The surface covered by the binder ran from the exposed edge of a β-strand, across a leucine-rich patch beside a short helix, to loops carrying charged side chains. It belonged to vertebrate NADH dehydrogenase [ubiquinone] 1 alpha subcomplex assembly factor 3, and the binder was a 91-residue minibinder.

Target sequence: MLQPDSPNTMFIEGYTSRGFTISGDLVVGPCAILPRTILQWNVGSYRDISNESLSLFRLLEPQIEILVLGTGDRVERLHPAVLKQMRECGIAVEVQDTPNACATFNFLTSEKRLAAAGLIPPRGTYTGM

Starting binder sequence: GALAYARRRFEDVVLLHEVDQDGLTYSIYLAIDPDSKIELIVIVVESKEGKMPIYSFPAKNANMRLVVEPLPDGKERYRMKIKTEEERANQ

Structure prediction before any mutation:
Amino acid sequence: MLQPDSPNTMFIEGYTSRGFTISGDLVVGPCAILPRTILQWNVGSYRDISNESLSLFRLLEPQIEILVLGTGDRVERLHPAVLKQMRECGIAVEVQDTPNACATFNFLTSEKRLAAAGLIPPRGTYTGM
Amino acid sequence: GALAYARRRFEDVVLLHEVDQDGLTYSIYLAIDPDSKIELIVIVVESKEGKMPIYSFPAKNANMRLVVEPLPDGKERYRMKIKTEEERANQ
């Protein structure tokens, strides 16, 4: 395959409770990272991850191979029907806490996989608070 | 609906596209961020049962366009095509 700019890397440089630094850009709040595009994403909690909030990822052309979801401070269980919907579209879903999701996304991009991410900022609080 | 919801969050909302697919309605607007005054593309996804998630991004960074893909069974499917760097440079 001879395609000089596909996929171009989005790289997550860091995160705070307010958002993300991605390829030199500051992104405030939750975000969706697509190949070559970063979107604001009004999904502030893992409970807002739904068939509707994941729908744009299913529409993408070219089709992404894998969606990495960062659910905040800890990995959270998503409704099985939501995951099934993504699998039926041929999209693998990796659900992790947001720090790990960032690392996984960067790794997949470095491996030149066609990946996207949906990321909820971690609050940065310790367990049991 | 989606238009009223968009008008609560943004200024100067103009509908560009509205499509129904897989039980969801996708509404794509041109709008103005009230705080920054940046022009945005705003996508509202609506179902009869769920929340109305919003995706938004600056209109100047419009790396996507809505396209129609024919399917083998004679139906049509809408896709969000991500422009290549070459395609973007040519617009």
């Amino acid at each position: 395959m001879l395609q000089p700019d596909s996929p171009n890397t989005m790289f997550i440089e860091g995160y705070t409770s307010r958002g993300f630094t991605i390829s030199g850009d500051l992104v405030v709040g939750p975000c969706a990272i697509l190949p070559r595009t970063i979107l604001q994403w009004n999904v502030g909690s893992y409970r807002d991850i739904s068939n509707e909030s994941l729908s744009l990822f299913r529409l993408l052309e070219p089709q992404i191979e894998i969606l990495v979801l960062g659910t905040g401070d800890r990995v959270e269980r998503l409704h099985p029907a939501v995951l099934k919907q993504m699998r039926e579209c041929g999209i693998a879903v990796e659900v992790q806490d947001t720090p790990n999701a960032c690392a996984t996304f960067n790794f997949l991009t470095s491996e030149k996989r066609l990946a996207a991410a949906g990321l909820i900022p971690p609050r940065g609080t310790y367990t049991g608070m | 609906g989606a238009l009223a919801y968009a008008r609560r969050r943004f200024e100067d909302v103009v509908l560009l596209h509205e499509v129904d697919q897989d039980g969801l309605t996708y509404s794509i607007y041109l709008a103005i961020d009230p705080d920054s005054k940046i022009e945005l593309i705003v996508i509202v996804v609506e179902s009869k049962e769920g929340k109305m998630p919003i995706y938004s991004f600056p209109a100047k960074n419009a790396n996507m366009r809505l396209v129609v893909e024919p399917l083998p069974d004679g139906k049509e499917r809408y896709r969000m095509k991500i422009k290549t760097e070459e395609e973007r440079a040519n617009q």

All structures and changes in binding described here came from computation, not measurement. Each variant was built on, and compared with, the working design, meaning the best design up to that point.

The first variant combined G50→H, in a binder loop, with Y55→L, in strand 4. G50 had no steady contact with the target, whereas Y55 lay against target A32, L39, W41 and L56 and hydrogen-bonded to the backbone of S53 and L56. The pair was predicted to weaken binding. H50 gained a hydrogen bond to target E52, but L55 reached only target W41 and L56. Leucine has neither the reach nor the hydroxyl of tyrosine, and that loss probably outweighed the new bond, although the edits were not separated.

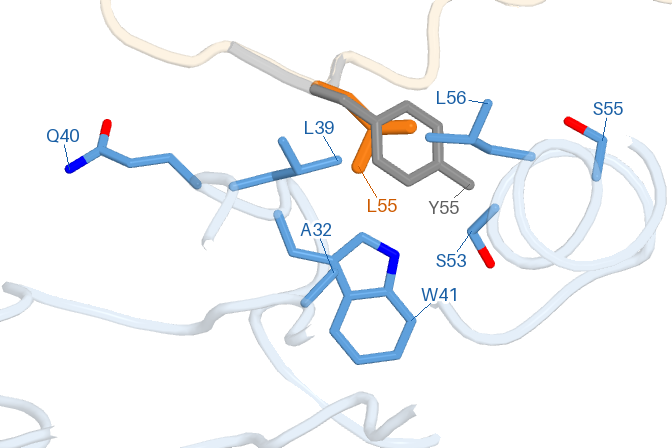
Y55→L is shown among target residues including A32, L39, W41, S53 and L56, with the old side chain gray, the new one orange and the target's residues blue. Only one of the repeated predictions is pictured each time, with dashes for its possible hydrogen bonds; some don't hold up in repeat predictions, and the text doesn't count them.

L24→H changed a strand 2 leucine that only grazed target N51, E52, S55 and R58. Predicted binding was weaker. The histidine rested against target E52, and binder Y55 lost its hydrogen bond to the backbone of target L56. An aliphatic side chain may have suited this edge of the interface better than a polar ring.

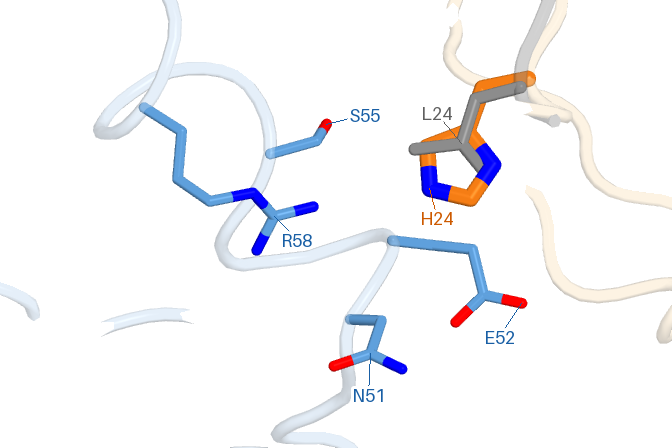
L24→H is shown with target N51, E52, S55 and R58.

L24→N replaced the same lightly engaged leucine with a small amide. This edit was also expected to hurt. Asparagine brushed the same target residues as leucine had, and the bond from binder Y55 to target L56 was again absent. Both substitutions suggested a preference for nonpolar character here, though such sparse contacts offered no firm explanation.

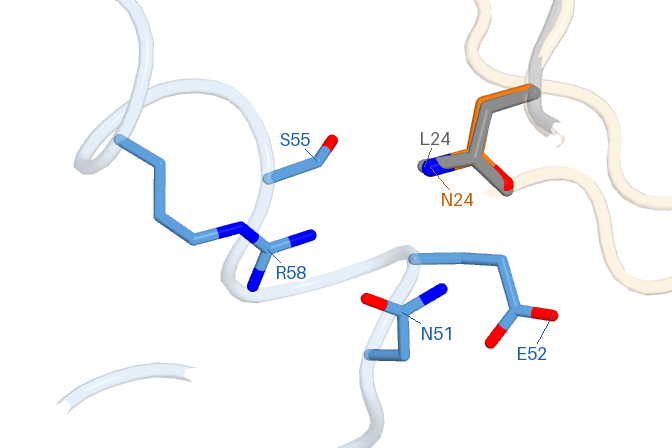
L24→N is shown beside target N51, E52, S55 and R58.

Y5→R, in helix 1, came with S56→P, in strand 4. Binder Y5 had only skimmed target N42, while S56 shared a backbone hydrogen bond with target Q40. The variant was predicted to destabilize the complex severely, and it could not be placed on the target with confidence. Proline has no amide hydrogen and restricts the backbone, so it plausibly disrupted the pairing between binder and target strands. A contribution from the arginine could not be excluded.

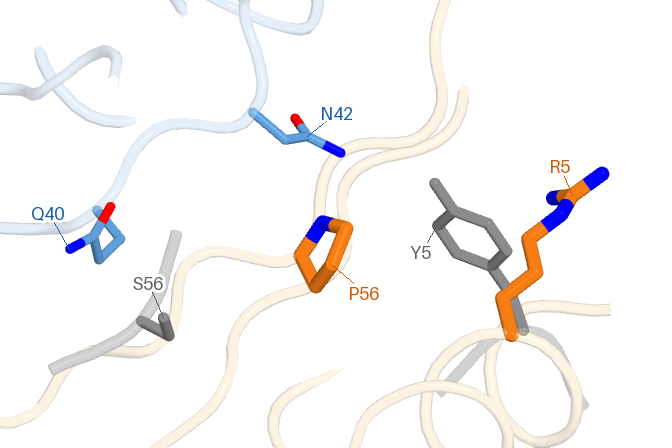
S56→P and Y5→R are shown near target Q40 and N42, with the variant laid onto the earlier design's pose.

V45→Y enlarged a strand 3 residue that touched target E52. The edit was predicted to be damaging. The tyrosine lay against target S55, L56 and L59, and binder M52 and R79 picked up contacts with target N42 and L59, respectively. However, binder Y26 lost touch with target S55, and binder Y55 lost its bond to target L56. The ring may have crowded neighbors that already covered the target helix.

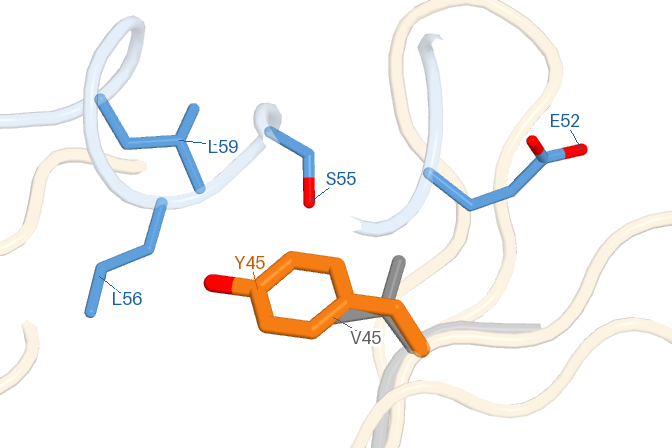
V45→Y is shown with target E52, S55, L56 and L59.

In strand 4, I54→M altered a residue that both rested on target N42 and hydrogen-bonded to it through the backbone. Predicted binding was stronger, and this variant became the working design. Methionine kept the same contacts, while binder V45 drew away from target E52 and binder Y55 lost its bond to target L56, which was therefore apparently dispensable. The contacts did not explain the gain; a flexible, unbranched chain may simply have fitted more comfortably.

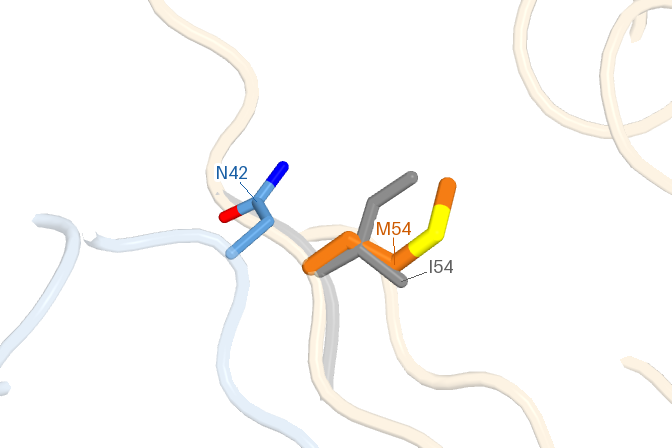
I54→M is shown next to target N42.

Y55→K exchanged the tyrosine that lay against target A32, L39, W41 and L56 and still bonded to the backbone of S53. It was predicted to weaken binding greatly, and no reliable pose emerged. Burying a charge among nonpolar groups is costly, and lysine offers no flat ring to cover them. Together with the earlier leucine variant, this suggested that the pocket needed a large aromatic side chain.

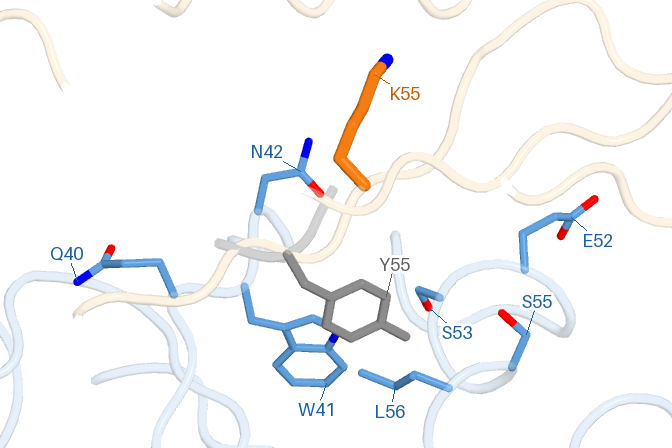
Y55→K is shown near target residues including W41, S53 and L56, with the variant laid onto the earlier design's pose.

Q21→F placed an aromatic ring in strand 1, where glutamine had made only glancing contact with target L59. The edit was expected to hurt badly. Phenylalanine did settle against target L59, while binder K81 lost contact with target E61. These small changes did not account for so large a penalty, but they illustrated that added hydrophobic contact need not improve a design.

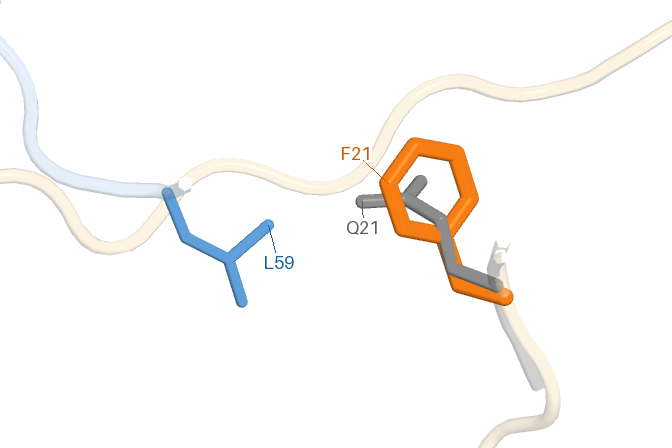
Q21→F is shown with target L59.

The next variant paired I43→V, in strand 3, with F57→M, in strand 4. Binder I43 had touched target L56, and binder F57 target L39. Predicted binding was essentially unchanged, and neither edit was kept. The shorter V43 had no steady contact, M57 still reached target L39, and binder Y55 regained its bond to target L56. Position 57 seemed not to require a ring, although opposing effects of the two edits could have cancelled.

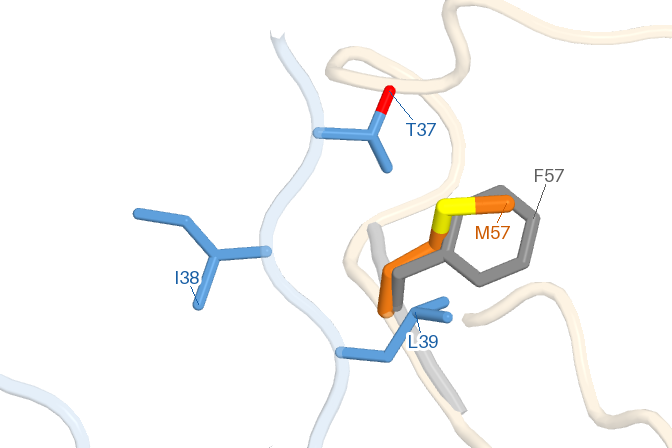
F57→M is shown with target T37, I38 and L39.

S56→N was combined with R88→Y, in helix 2. Binder S56 paired with the backbone of target Q40, and binder R88 sat close to another positive charge, target R36. The edits were predicted to be tolerated, without benefit, so the working design stood. N56 preserved the strand pairing, Y88 made no lasting contact, and binder V45 returned to target E52. Because position 56 bonded through its backbone, it could probably accept other side chains that left the strand intact.

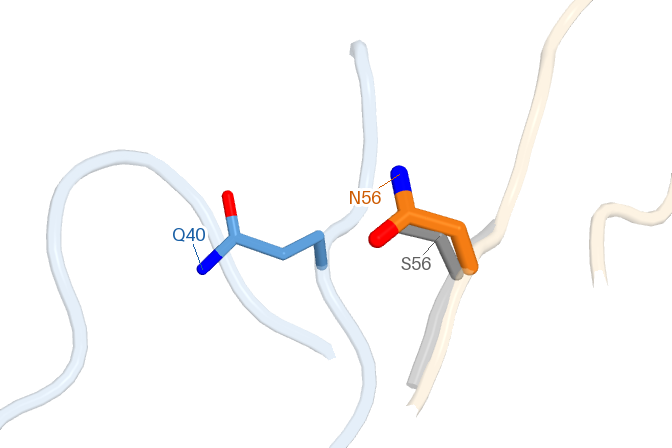
S56→N is shown beside target Q40.

E85→Q neutralized a helix 2 glutamate that formed a salt bridge with target R36. This made little difference to predicted binding and was not carried forward. Glutamine lay against target D5, and binder R88 came to rest on target R36. The bridge may have been worth little, as is common where water competes for surface charges.

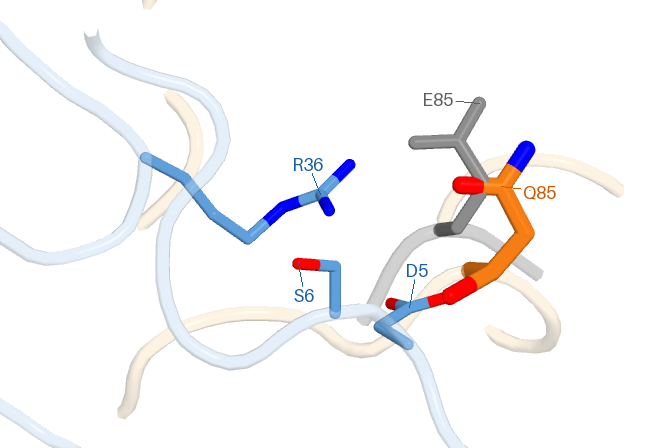
E85→Q is shown with target D5, S6 and R36.

L24→Y and E85→L were then made together. In the working design, binder L24 touched target E52, and binder E85 held its bridge to target R36. The combination was predicted to destabilize the complex. The binder shifted, with Y24 against target N51 and E52, L85 against target P7, R36 and P62, and new contacts to target T37. Meanwhile, binder R79 lost its bonds to target L60 and E61, and binder M80 left target L56. The shift may have loosened strand 6, which carried those two binder residues, but neither edit could be blamed alone.

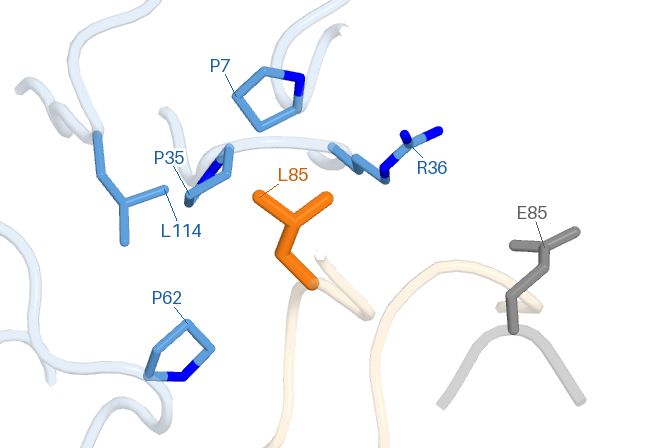
E85→L is shown near target P7, P35, R36, P62 and L114, with the old binder laid onto the new pose.

R88→H, on its own, replaced the binder arginine that lay near target R36. The predicted effect on binding was neutral, and the edit was not retained. Histidine made only faint contact with that residue. As with tyrosine at this position, removing the like charge brought no evident gain, so any repulsion was probably mild.

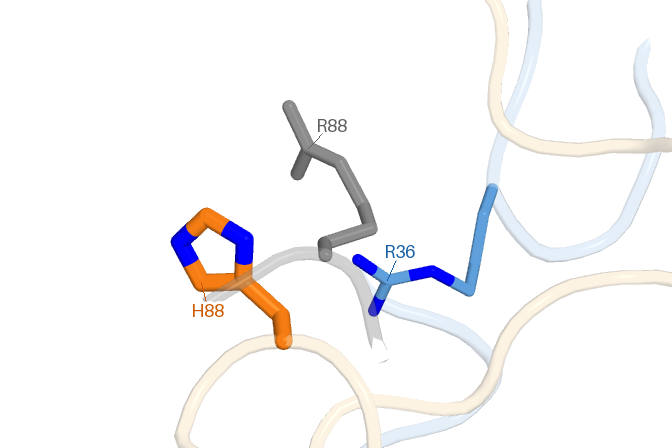
R88→H is shown next to target R36.

F57→V shrank the strand 4 side chain that rested on target L39. The edit was predicted to be advantageous and joined M54 in the working design. Valine kept the contact with target L39, and binder N61 gained a backbone hydrogen bond to target T37, although binder I82 lost contact with target L60. This agreed with the methionine variant in suggesting that the ring was unnecessary. A compact, β-branched residue favors strand geometry and may have let the chains fit more closely.

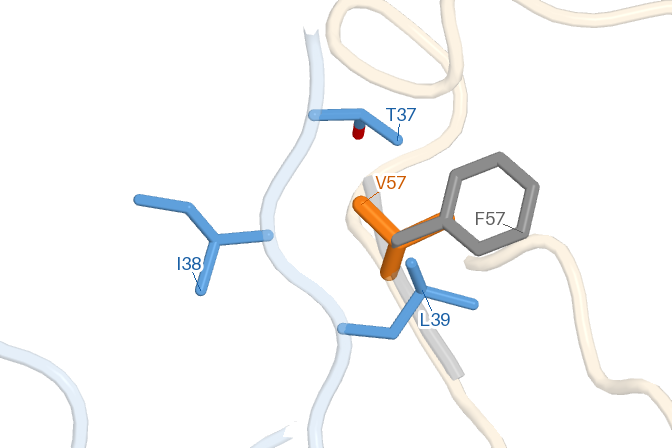
F57→V is shown with target T37, I38 and L39.

R79→I and I82→R both fell in strand 6. Binder R79 had hydrogen-bonded to the backbone of target L59 and L60 and formed a salt bridge with E61; binder I82 lay along target R36 and paired with the E61 backbone. Predicted binding was far weaker. I79 still touched target E61 but made none of the polar bonds, and R82 set a positive charge beside target R36. Binder M64 and M80 also lost contact with target L39 and L60, respectively. Lost hydrogen bonds and charge repulsion could each have contributed.

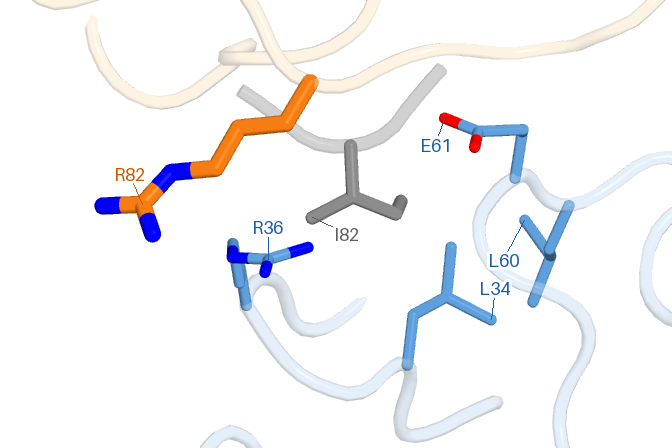
I82→R is shown with target L34, R36, L60 and E61.

E69→H, in strand 5, was paired with K83→L, in a loop. Binder E69 had no steady target contact, and binder K83 bonded to target R36 through its own backbone. The pair was predicted to stabilize the complex, and both edits entered the working design. H69 hydrogen-bonded to target E61, while L83 kept the backbone bond. Binder I43 and I82 regained target L56 and L60, respectively, although binder R79 lost its salt bridge. Removing a negative charge near target E61 and a positive one near target R36 may both have helped, but their shares were unknown.

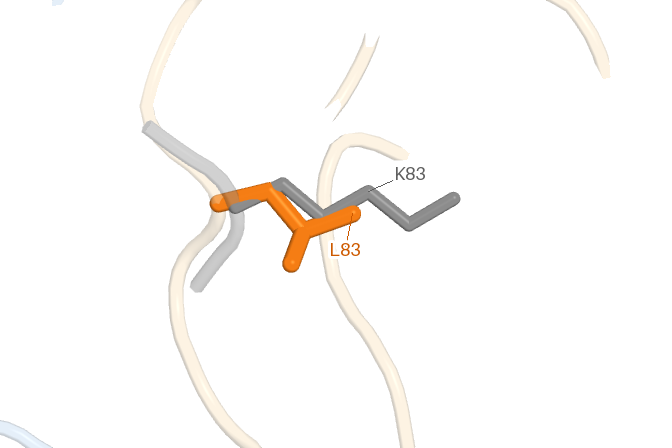
K83→L is shown with no target residue close enough to be drawn.

V45→N was combined with R79→V. Binder V45 only grazed target E52 and S55, while binder R79 still bonded to the backbone of target L59 and L60 and lay against E61. These edits were expected to hurt and were not kept. N45 gained a hydrogen bond to target S55, but V79 retained only the contact with target E61. Both variants that removed R79 lost its bonds to the target backbone, which suggested that those bonds mattered, though each carried a second edit.

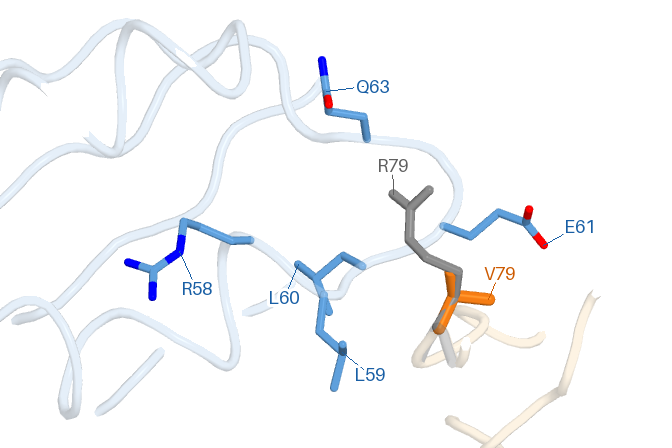
R79→V is shown with target R58, L59, L60, E61 and Q63.

The best design overall carried I54→M, F57→V, E69→H and K83→L. Its predicted binding was far stronger than that of the starting design, and its interface was modelled with confidence.

Final binder sequence: GALAYARRRFEDVVLLHEVDQDGLTYSIYLAIDPDSKIELIVIVVESKEGKMPMYSVPAKNANMRLVVHPLPDGKERYRMKILTEEERANQ

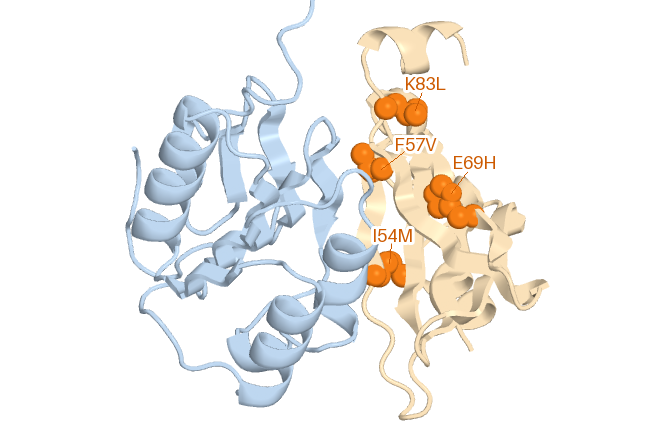
The whole final complex is shown with the target pale blue, the binder pale orange and the side chains that differ from the start as orange spheres.

Against this target, the predictions favored a binder anchored by two strands. Strand 4 paired with the backbone of target Q40 and N42, and did best with methionine at 54, tyrosine at 55 filling the pocket by target W41, and a compact valine at 57 against target L39. Strand 6 laid nonpolar M80 and I82 over the target's leucine patch and adjoining loops, with the long hydrogen-bond donor R79 reaching the backbone of target L59 and L60. Nearby, binder H69 and L83 were favored as a pair, while the charges at binder positions 85 and 88 seemed to matter little.

The predictions argued against a charge at binder position 55, bulky rings at 21 and 45, and polar replacements for L24. Less directly, since the evidence came from paired edits, they also disfavored proline in strand 4, a short nonpolar side chain at 79, and a positive charge at 82 beside target R36.